Biochemist: The site on this death domain-containing protein from Elysia is mostly helical, with leucines lying among acidic and small polar side chains. How does a nanobody cover the greasy parts while satisfying polar groups that would otherwise face water?

The target sequence is MTEEATPRPGTKREPEVLTDASLTILAHGVGGQDLKGLELAMYLNIPTTTIINCINEVTSVALTDEGTENERSSVALSCILLWKSMTKDTKTRERVKSLEKALREIGKPDVADLFMERHQNNMELSGDIFQ

The starting nanobody is QVQLVESGGGLVQPGGSLRLSCAASGFTSEIIYIGWYRQAPGKQRELVARFFSAGLTNYADSVKGRFTISGDNAKNTVYLQMNSLKPEDTAVYYCNALSPDDDDPAALKKYWGQGTQVTVSS

Structure prediction before any mutation:
Amino acid sequence: MTEEATPRPGTKREPEVLTDASLTILAHGVGGQDLKGLELAMYLNIPTTTIINCINEVTSVALTDEGTENERSSVALSCILLWKSMTKDTKTRERVKSLEKALREIGKPDVADLFMERHQNNMELSGDIFQ
Amino acid sequence: QVQLVESGGGLVQPGGSLRLSCAASGFTSEIIYIGWYRQAPGKQRELVARFFSAGLTNYADSVKGRFTISGDNAKNTVYLQMNSLKPEDTAVYYCNALSPDDDDPAALKKYWGQGTQVTVSS
């Protein structure tokens, strides 16, 4: 068992790419495309029963391709924010790497590249990563 | 300690407007959304609108184009602007919020306000 790295003294801050604002940008961009938001949740290793609970807590309508884009994005956001909560004690590097990998697994390598570039530059995400 | 405090309900004539507010406090986990449900006498509680961080919103079909949900930059207060009110909008309006459970980070928990009455006289 490796010893945990010492946290930075006197500050509690999250990486700019993992802020609620950044994750909302991801959820909107990924969640509006088919079922990509649910696929992202699966590749983030959220248990299937937990994903079903996210769906049930966010909407009572069936998710379809037409007219449910907002519902799909809302479910994606709920799952991503739940993932953020579930991993709050995980090292930042591991959290960022997991999200990058999940973005690649759902077929969004361009988004994954931009996500990592923003992280390296300590920048929040913006909608431009979904050009 | 989590609190959701609603305000802005009242009596209004058909075609009128009201603005509801909901202030959330005491959350230790991220808030996924703050929103509004309503319940008319003898009916089930139904979604009205949700406000997610950074402006993502949901609306029930019955209120689209008439109601607008908005929030401040902190995302801990949301407003529901209700225009072109109809008698069928008469209900108790409940603020609600969804957040990860502090005791089980893999579970979601809903929080509810006490409700505010909106009455649209026919």

Structural biologist: We can follow that through replacements in the binder, comparing each variant with the current lead. Every structure and every shift in binding here comes from computation, not measurement. Residues are numbered sequentially along each chain, without an antibody numbering scheme.

Biochemist: Is it true that I32V, in CDR1, would leave predicted binding unaffected?

Structural biologist: No, binding is predicted to drop. Valine is one carbon smaller than isoleucine, but neither design can be placed reliably on the target, so contacts cannot explain the difference. The starting design remains the current lead.

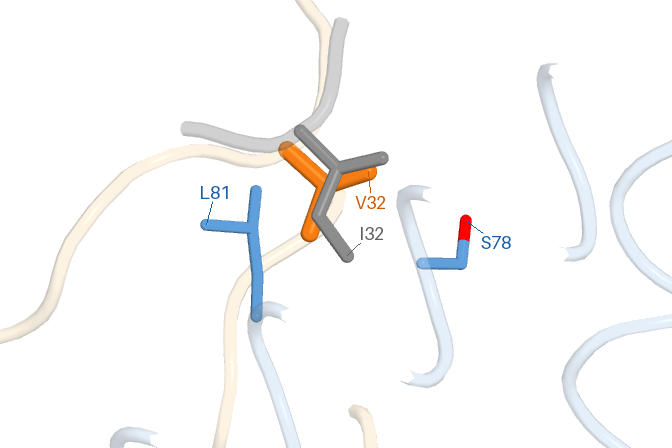
I32V with target Ser78 and Leu81, showing the old side chain in gray, the new one in orange and target residues in blue. Dashes in these pictures mark polar contacts in a single prediction; the text follows the consensus of the predictions, so the two can differ.

Biochemist: Does A107L, in CDR3, weaken or strengthen the modelled association?

Structural biologist: It strengthens it in the prediction, and this variant becomes the current lead. With Ala107 the binder has no dependable placement, whereas Leu107 settles against target Thr50 and Asn53. The longer nonpolar side chain probably supplies a foothold that a methyl group cannot reach.

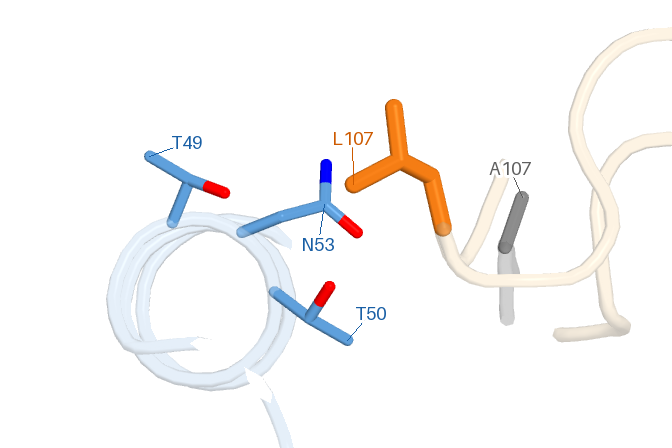
A107L with target Thr49, Thr50 and Asn53.

Biochemist: Does I32K give better predicted affinity than the current lead has?

Structural biologist: No, far poorer predicted affinity. In the current lead, binder Ile32 rests on target Ser78 and Leu81, and with lysine the binder's position becomes uncertain. Burying a charge beside a leucine is likely to be costly, so Ile32 stays.

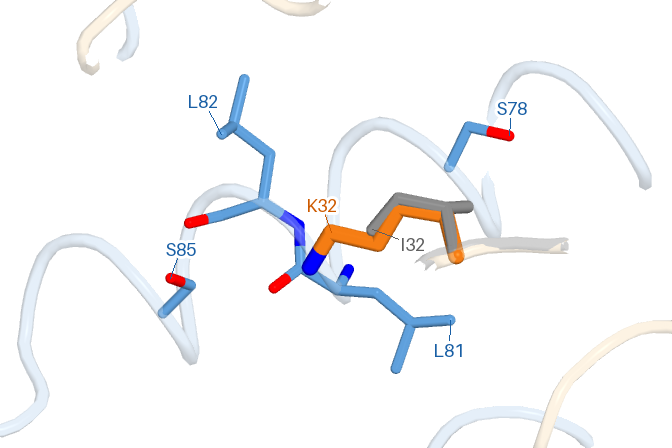
I32K laid onto the earlier design's pose, with target Ser78, Leu81, Leu82 and Ser85.

Biochemist: Say we put P105A into CDR3. Is the forecast a gain, a loss or no real change?

Structural biologist: No real change in predicted binding. Proline and alanine both only graze target Leu82 and Met86, so the ring seems to contribute little. The current lead keeps Pro105.

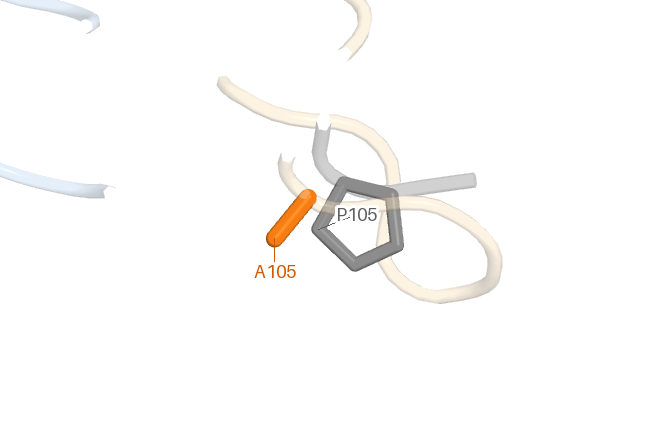
P105A, with no target residue close enough to be drawn.

Biochemist: Is predicted binding preserved in the L108V variant, further along that loop?

Structural biologist: Preserved and improved, by the prediction, so Val108 is carried forward. Binder Leu108 makes a backbone hydrogen bond to target Asn53 and lies against Cys54 and Leu82. Valine keeps all that and adds packing against target Asn53 and Glu57. A shorter side chain may let the loop sit closer to the helix.

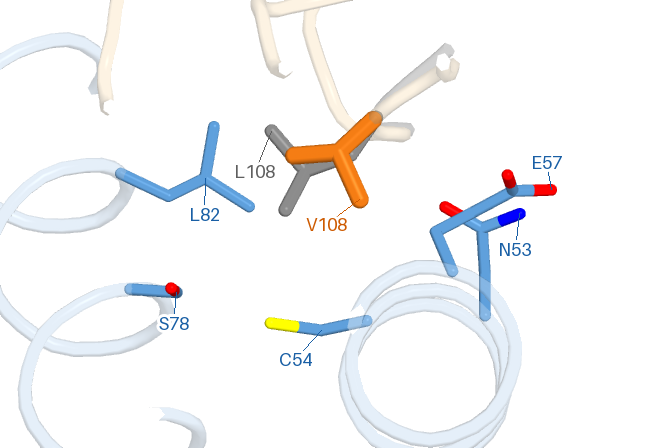
L108V with target Asn53, Cys54, Glu57, Ser78 and Leu82.

Biochemist: Would A106S, also in CDR3, leave computed binding unaffected?

Structural biologist: No, binding is expected to rise, and Ser106 joins the current lead. The backbone hydrogen bond from this position to target Thr50 persists, and serine also meets target Met86. That added contact may account for the gain, since no new hydrogen bond to the target appears.

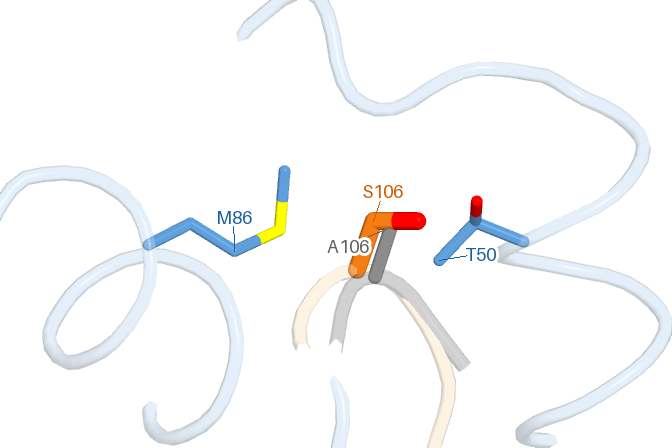
A106S with target Thr50 and Met86.

Biochemist: Does L98F, near the start of CDR3, weaken or strengthen the predicted association?

Structural biologist: It is predicted to weaken it greatly. Binder Leu98 leans on target Glu57, while the phenylalanine variant has no convincing docked arrangement. I suspect the rigid aromatic ring is too bulky for that space. Leu98 stays.

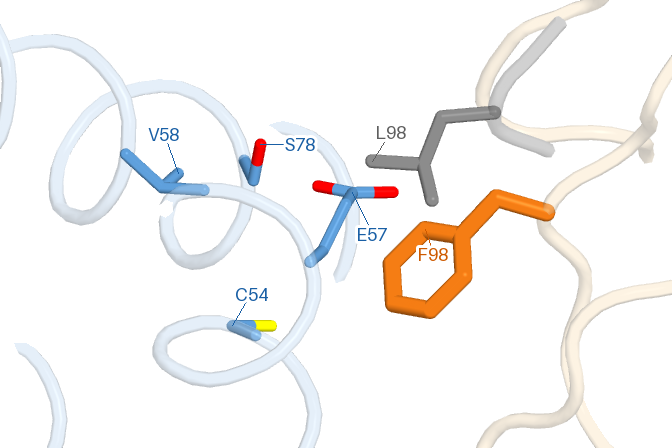
L98F with target Cys54, Glu57, Val58 and Ser78.

Biochemist: Do D102E and K110L together, both in CDR3, give better computed affinity than the current lead has?

Structural biologist: Yes, better computed affinity, and both are kept. Neither aspartate nor glutamate at binder position 102 holds a steady contact with the target. Binder Lys110 lies against target Glu57 and hydrogen-bonds to its backbone; Leu110 keeps the packing and bonds to Glu57 through its own backbone. Meanwhile, binder Ser106 loses touch with target Met86. These contacts do not clearly explain the gain, and neither replacement can be credited alone.

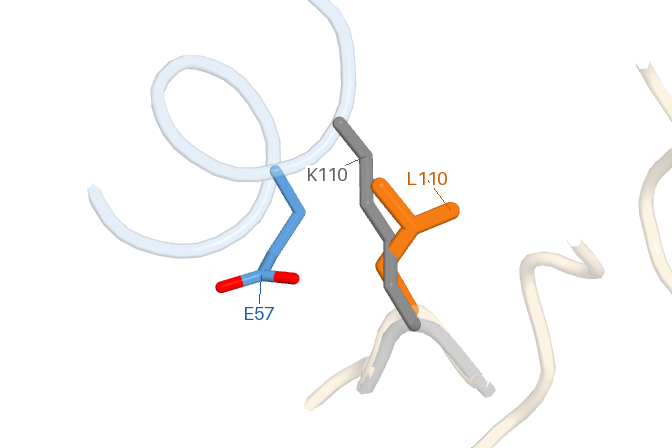
K110L with target Glu57.

Biochemist: Suppose we introduce A54I in CDR2. Gain, loss or no real change in predicted binding?

Structural biologist: A large predicted loss, so Ala54 stays. Both side chains touch target Asp20 and Ala21, which leaves the contacts uninformative. Perhaps a branched side chain crowds a spot that a methyl group already fills.

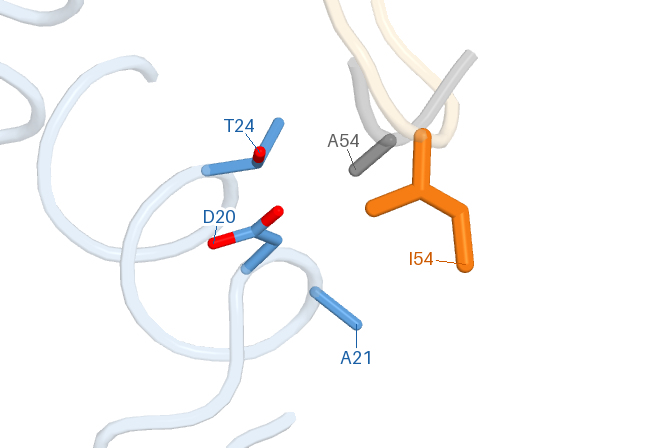
A54I with target Asp20, Ala21 and Thr24.

Biochemist: Is modelled binding preserved with V108L, which restores the original residue?

Structural biologist: No, modelled binding is sharply reduced. Leucine retains the backbone hydrogen bond to target Asn53 and the contacts with Cys54 and Leu82, but gives up packing against Asn53 and Glu57. A new contact between binder Arg50 and target Val58 evidently does not compensate. Val108 stays, and the case for a compact side chain here grows.

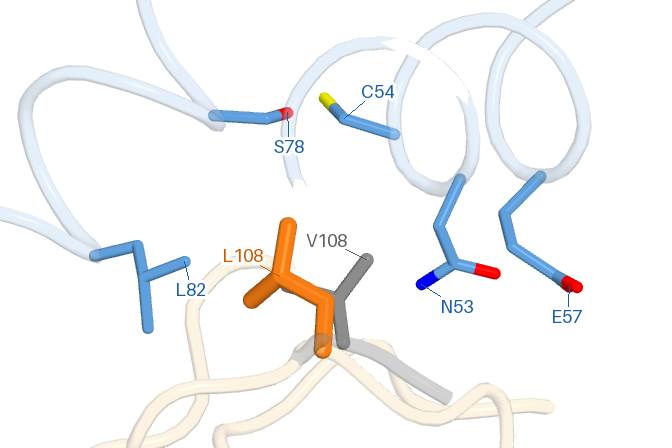
V108L with target Asn53, Cys54, Glu57, Ser78 and Leu82.

Biochemist: Is it true that E30G, in CDR1, would make no difference to predicted binding?

Structural biologist: No, predicted binding falls. Binder Glu30 sits near the similarly charged target Asp20, and glycine makes no lasting contact. Removing a repulsion would ordinarily help, so the contacts do not explain this. Glycine may make the loop too flexible. The current lead keeps Glu30.

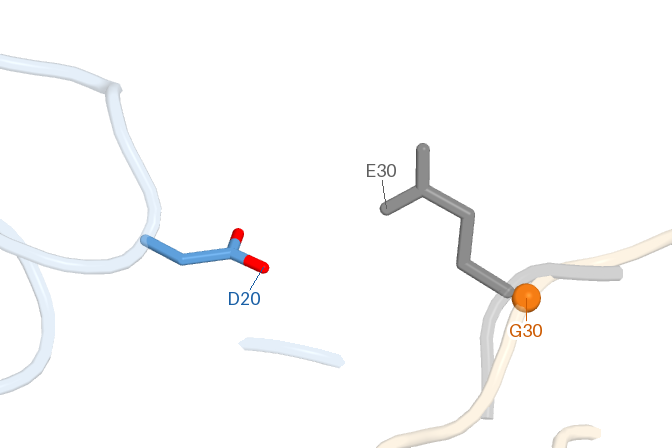
E30G with target Asp20.

Biochemist: Does R50L, in CDR2, weaken or strengthen the computed association?

Structural biologist: It weakens the computed association severely. Binder Arg50 forms a salt bridge with target Glu71 and hydrogen bonds to Ser74 and the backbone of Val58. Leucine's side chain can do none of this, which plausibly explains why the variant has no reliable placement. Arg50 is retained.

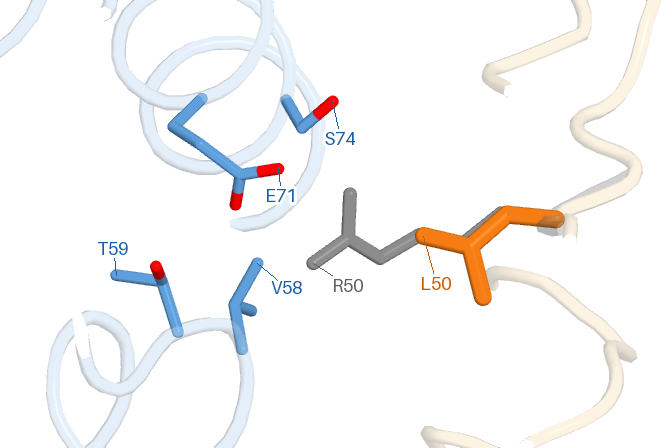
R50L laid onto the earlier design's pose, with target Val58, Thr59, Glu71 and Ser74.

Biochemist: Does P100A, in CDR3, improve on the current lead's predicted affinity?

Structural biologist: No, predicted affinity is much poorer. Binder Pro100 sits against target Leu82, which alanine scarcely reaches. The ring probably provides nonpolar contact and may also hold the loop in shape, so proline stays.

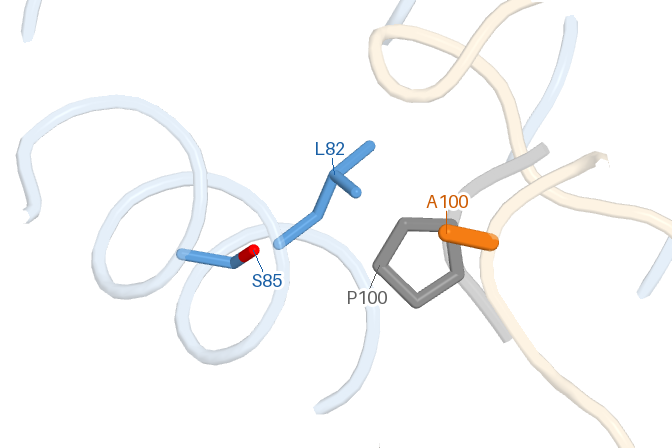
P100A with target Leu82 and Ser85.

Biochemist: Say we engineer L107E into the binder. Should we expect a gain, a loss or no real change?

Structural biologist: A large loss in predicted binding. Binder Leu107 covers target Thr50 and Asn53, but with glutamate the complex is no longer well defined. Those target residues are polar, yet they seem to serve here as a packing surface, where a carboxylate would shed water for little return. Leu107 stays.

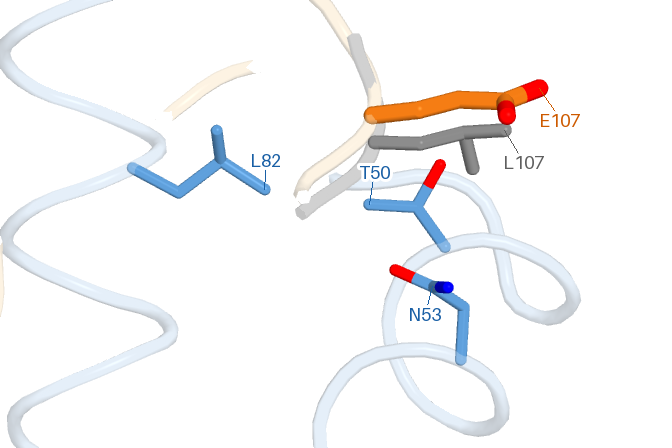
L107E laid onto the earlier design's pose, with target Thr50, Asn53 and Leu82.

Biochemist: Is predicted binding preserved in the L107I variant?

Structural biologist: No, it is predicted to fall steeply. Leucine's fit against target Thr50 and Asn53 again gives way to an uncertain placement, and the current lead is unchanged. Isoleucine has the same size and similar greasiness but branches nearer the backbone, which suggests that shape matters here as well.

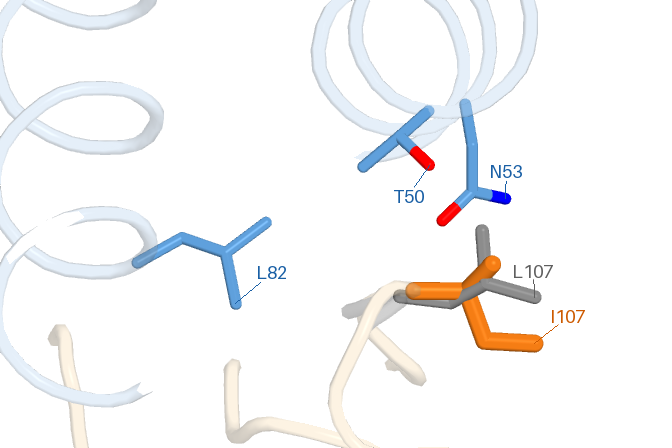
L107I with target Thr50, Asn53 and Leu82.

Biochemist: Would I32Q leave modelled binding unaffected?

Structural biologist: No, modelled binding drops a long way. The binder shifts on the target, and its Gln32 lies against target Thr24, whereas Ile32 contacts Ser78 and Leu81. Even an uncharged polar side chain appears to suit that patch poorly, so isoleucine remains.

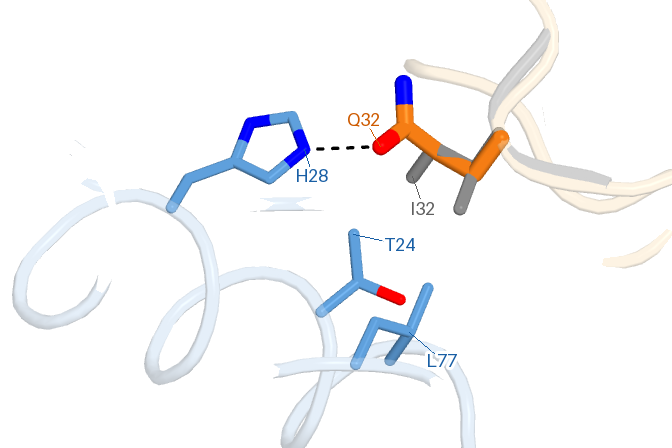
I32Q with the old binder laid onto the new pose, showing target Thr24, His28 and Leu77.

Biochemist: Does P105G weaken or strengthen the predicted association?

Structural biologist: It is predicted to do neither. Glycine, like proline, only brushes target Leu82 and Met86. Binder Leu107 loses its contact with target Thr50, at no evident cost. Position 105 looks tolerant, and the current lead keeps its proline.

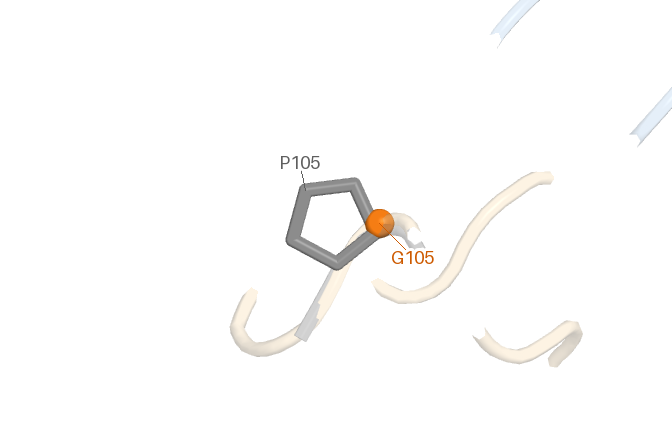
P105G, with no target residue near enough to be drawn.

Biochemist: Does R50A give better expected affinity than the current lead has?

Structural biologist: No, far poorer expected affinity, so Arg50 stays. Alanine cannot make the salt bridge to target Glu71 or the hydrogen bonds to Ser74 and Val58, and the binder's position becomes doubtful. Since both small and large nonpolar replacements fare badly, the missing guanidinium group is the likely cause.

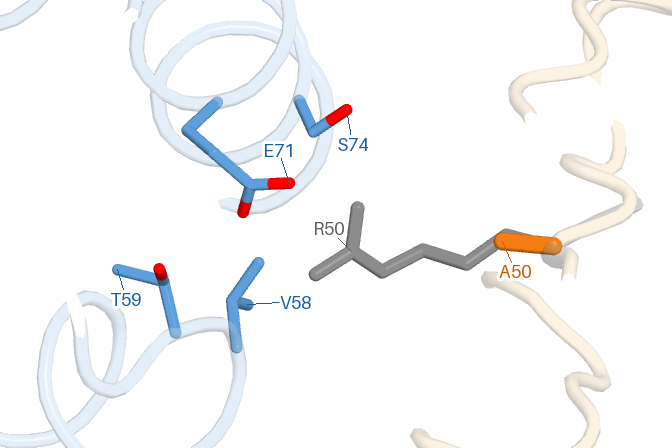
R50A laid onto the earlier design's pose, with target Val58, Thr59, Glu71 and Ser74.

Biochemist: Which design comes out best overall?

Structural biologist: The one carrying D102E, A106S, A107L, L108V and K110L. It is predicted to bind far better than the start, though its modelled interface is only moderately certain.

Its sequence is QVQLVESGGGLVQPGGSLRLSCAASGFTSEIIYIGWYRQAPGKQRELVARFFSAGLTNYADSVKGRFTISGDNAKNTVYLQMNSLKPEDTAVYYCNALSPDEDDPSLVKLYWGQGTQVTVSS

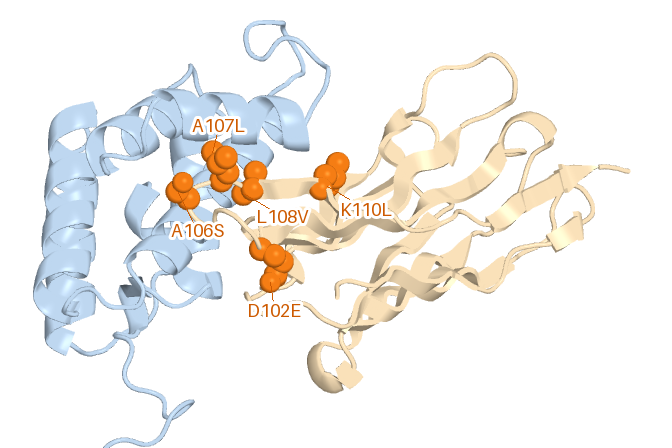
The whole final complex, with the target in pale blue, the binder in pale orange and side chains that differ from the start as orange spheres.

Biochemist: What, then, does this target want from a binder?

Structural biologist: The predictions favor a polar anchor combined with closely fitted nonpolar side chains. The anchor is binder Arg50, facing target Glu71, Ser74 and the Val58 backbone. For packing, they favor binder Ile32 against target Ser78 and Leu81, Leu98 against Glu57, Pro100 against Leu82, Leu107 against Thr50 and Asn53, and a compact Val108 among Asn53, Cys54, Glu57 and Leu82. Binder Ser106 is favored too, as are Glu102 and Leu110 as a pair, and the CDR3 backbone hydrogen-bonds to target Thr50, Asn53 and Glu57.

The modelled interface also includes hydrogen bonds from binder Tyr37, Ser53 and Asn58 and packing by its Phe52 and Leu56, though no variant tests them. Binder position 105 accepts alanine or glycine with little effect. Elsewhere in the binder, the predictions argue against extra bulk at 54, 98 or 108, a smaller or polar residue at 32, glycine at 30, alanine at 100, and a nonpolar residue at 50. At 107 they favor leucine over alanine, glutamate and even its own isomer, isoleucine.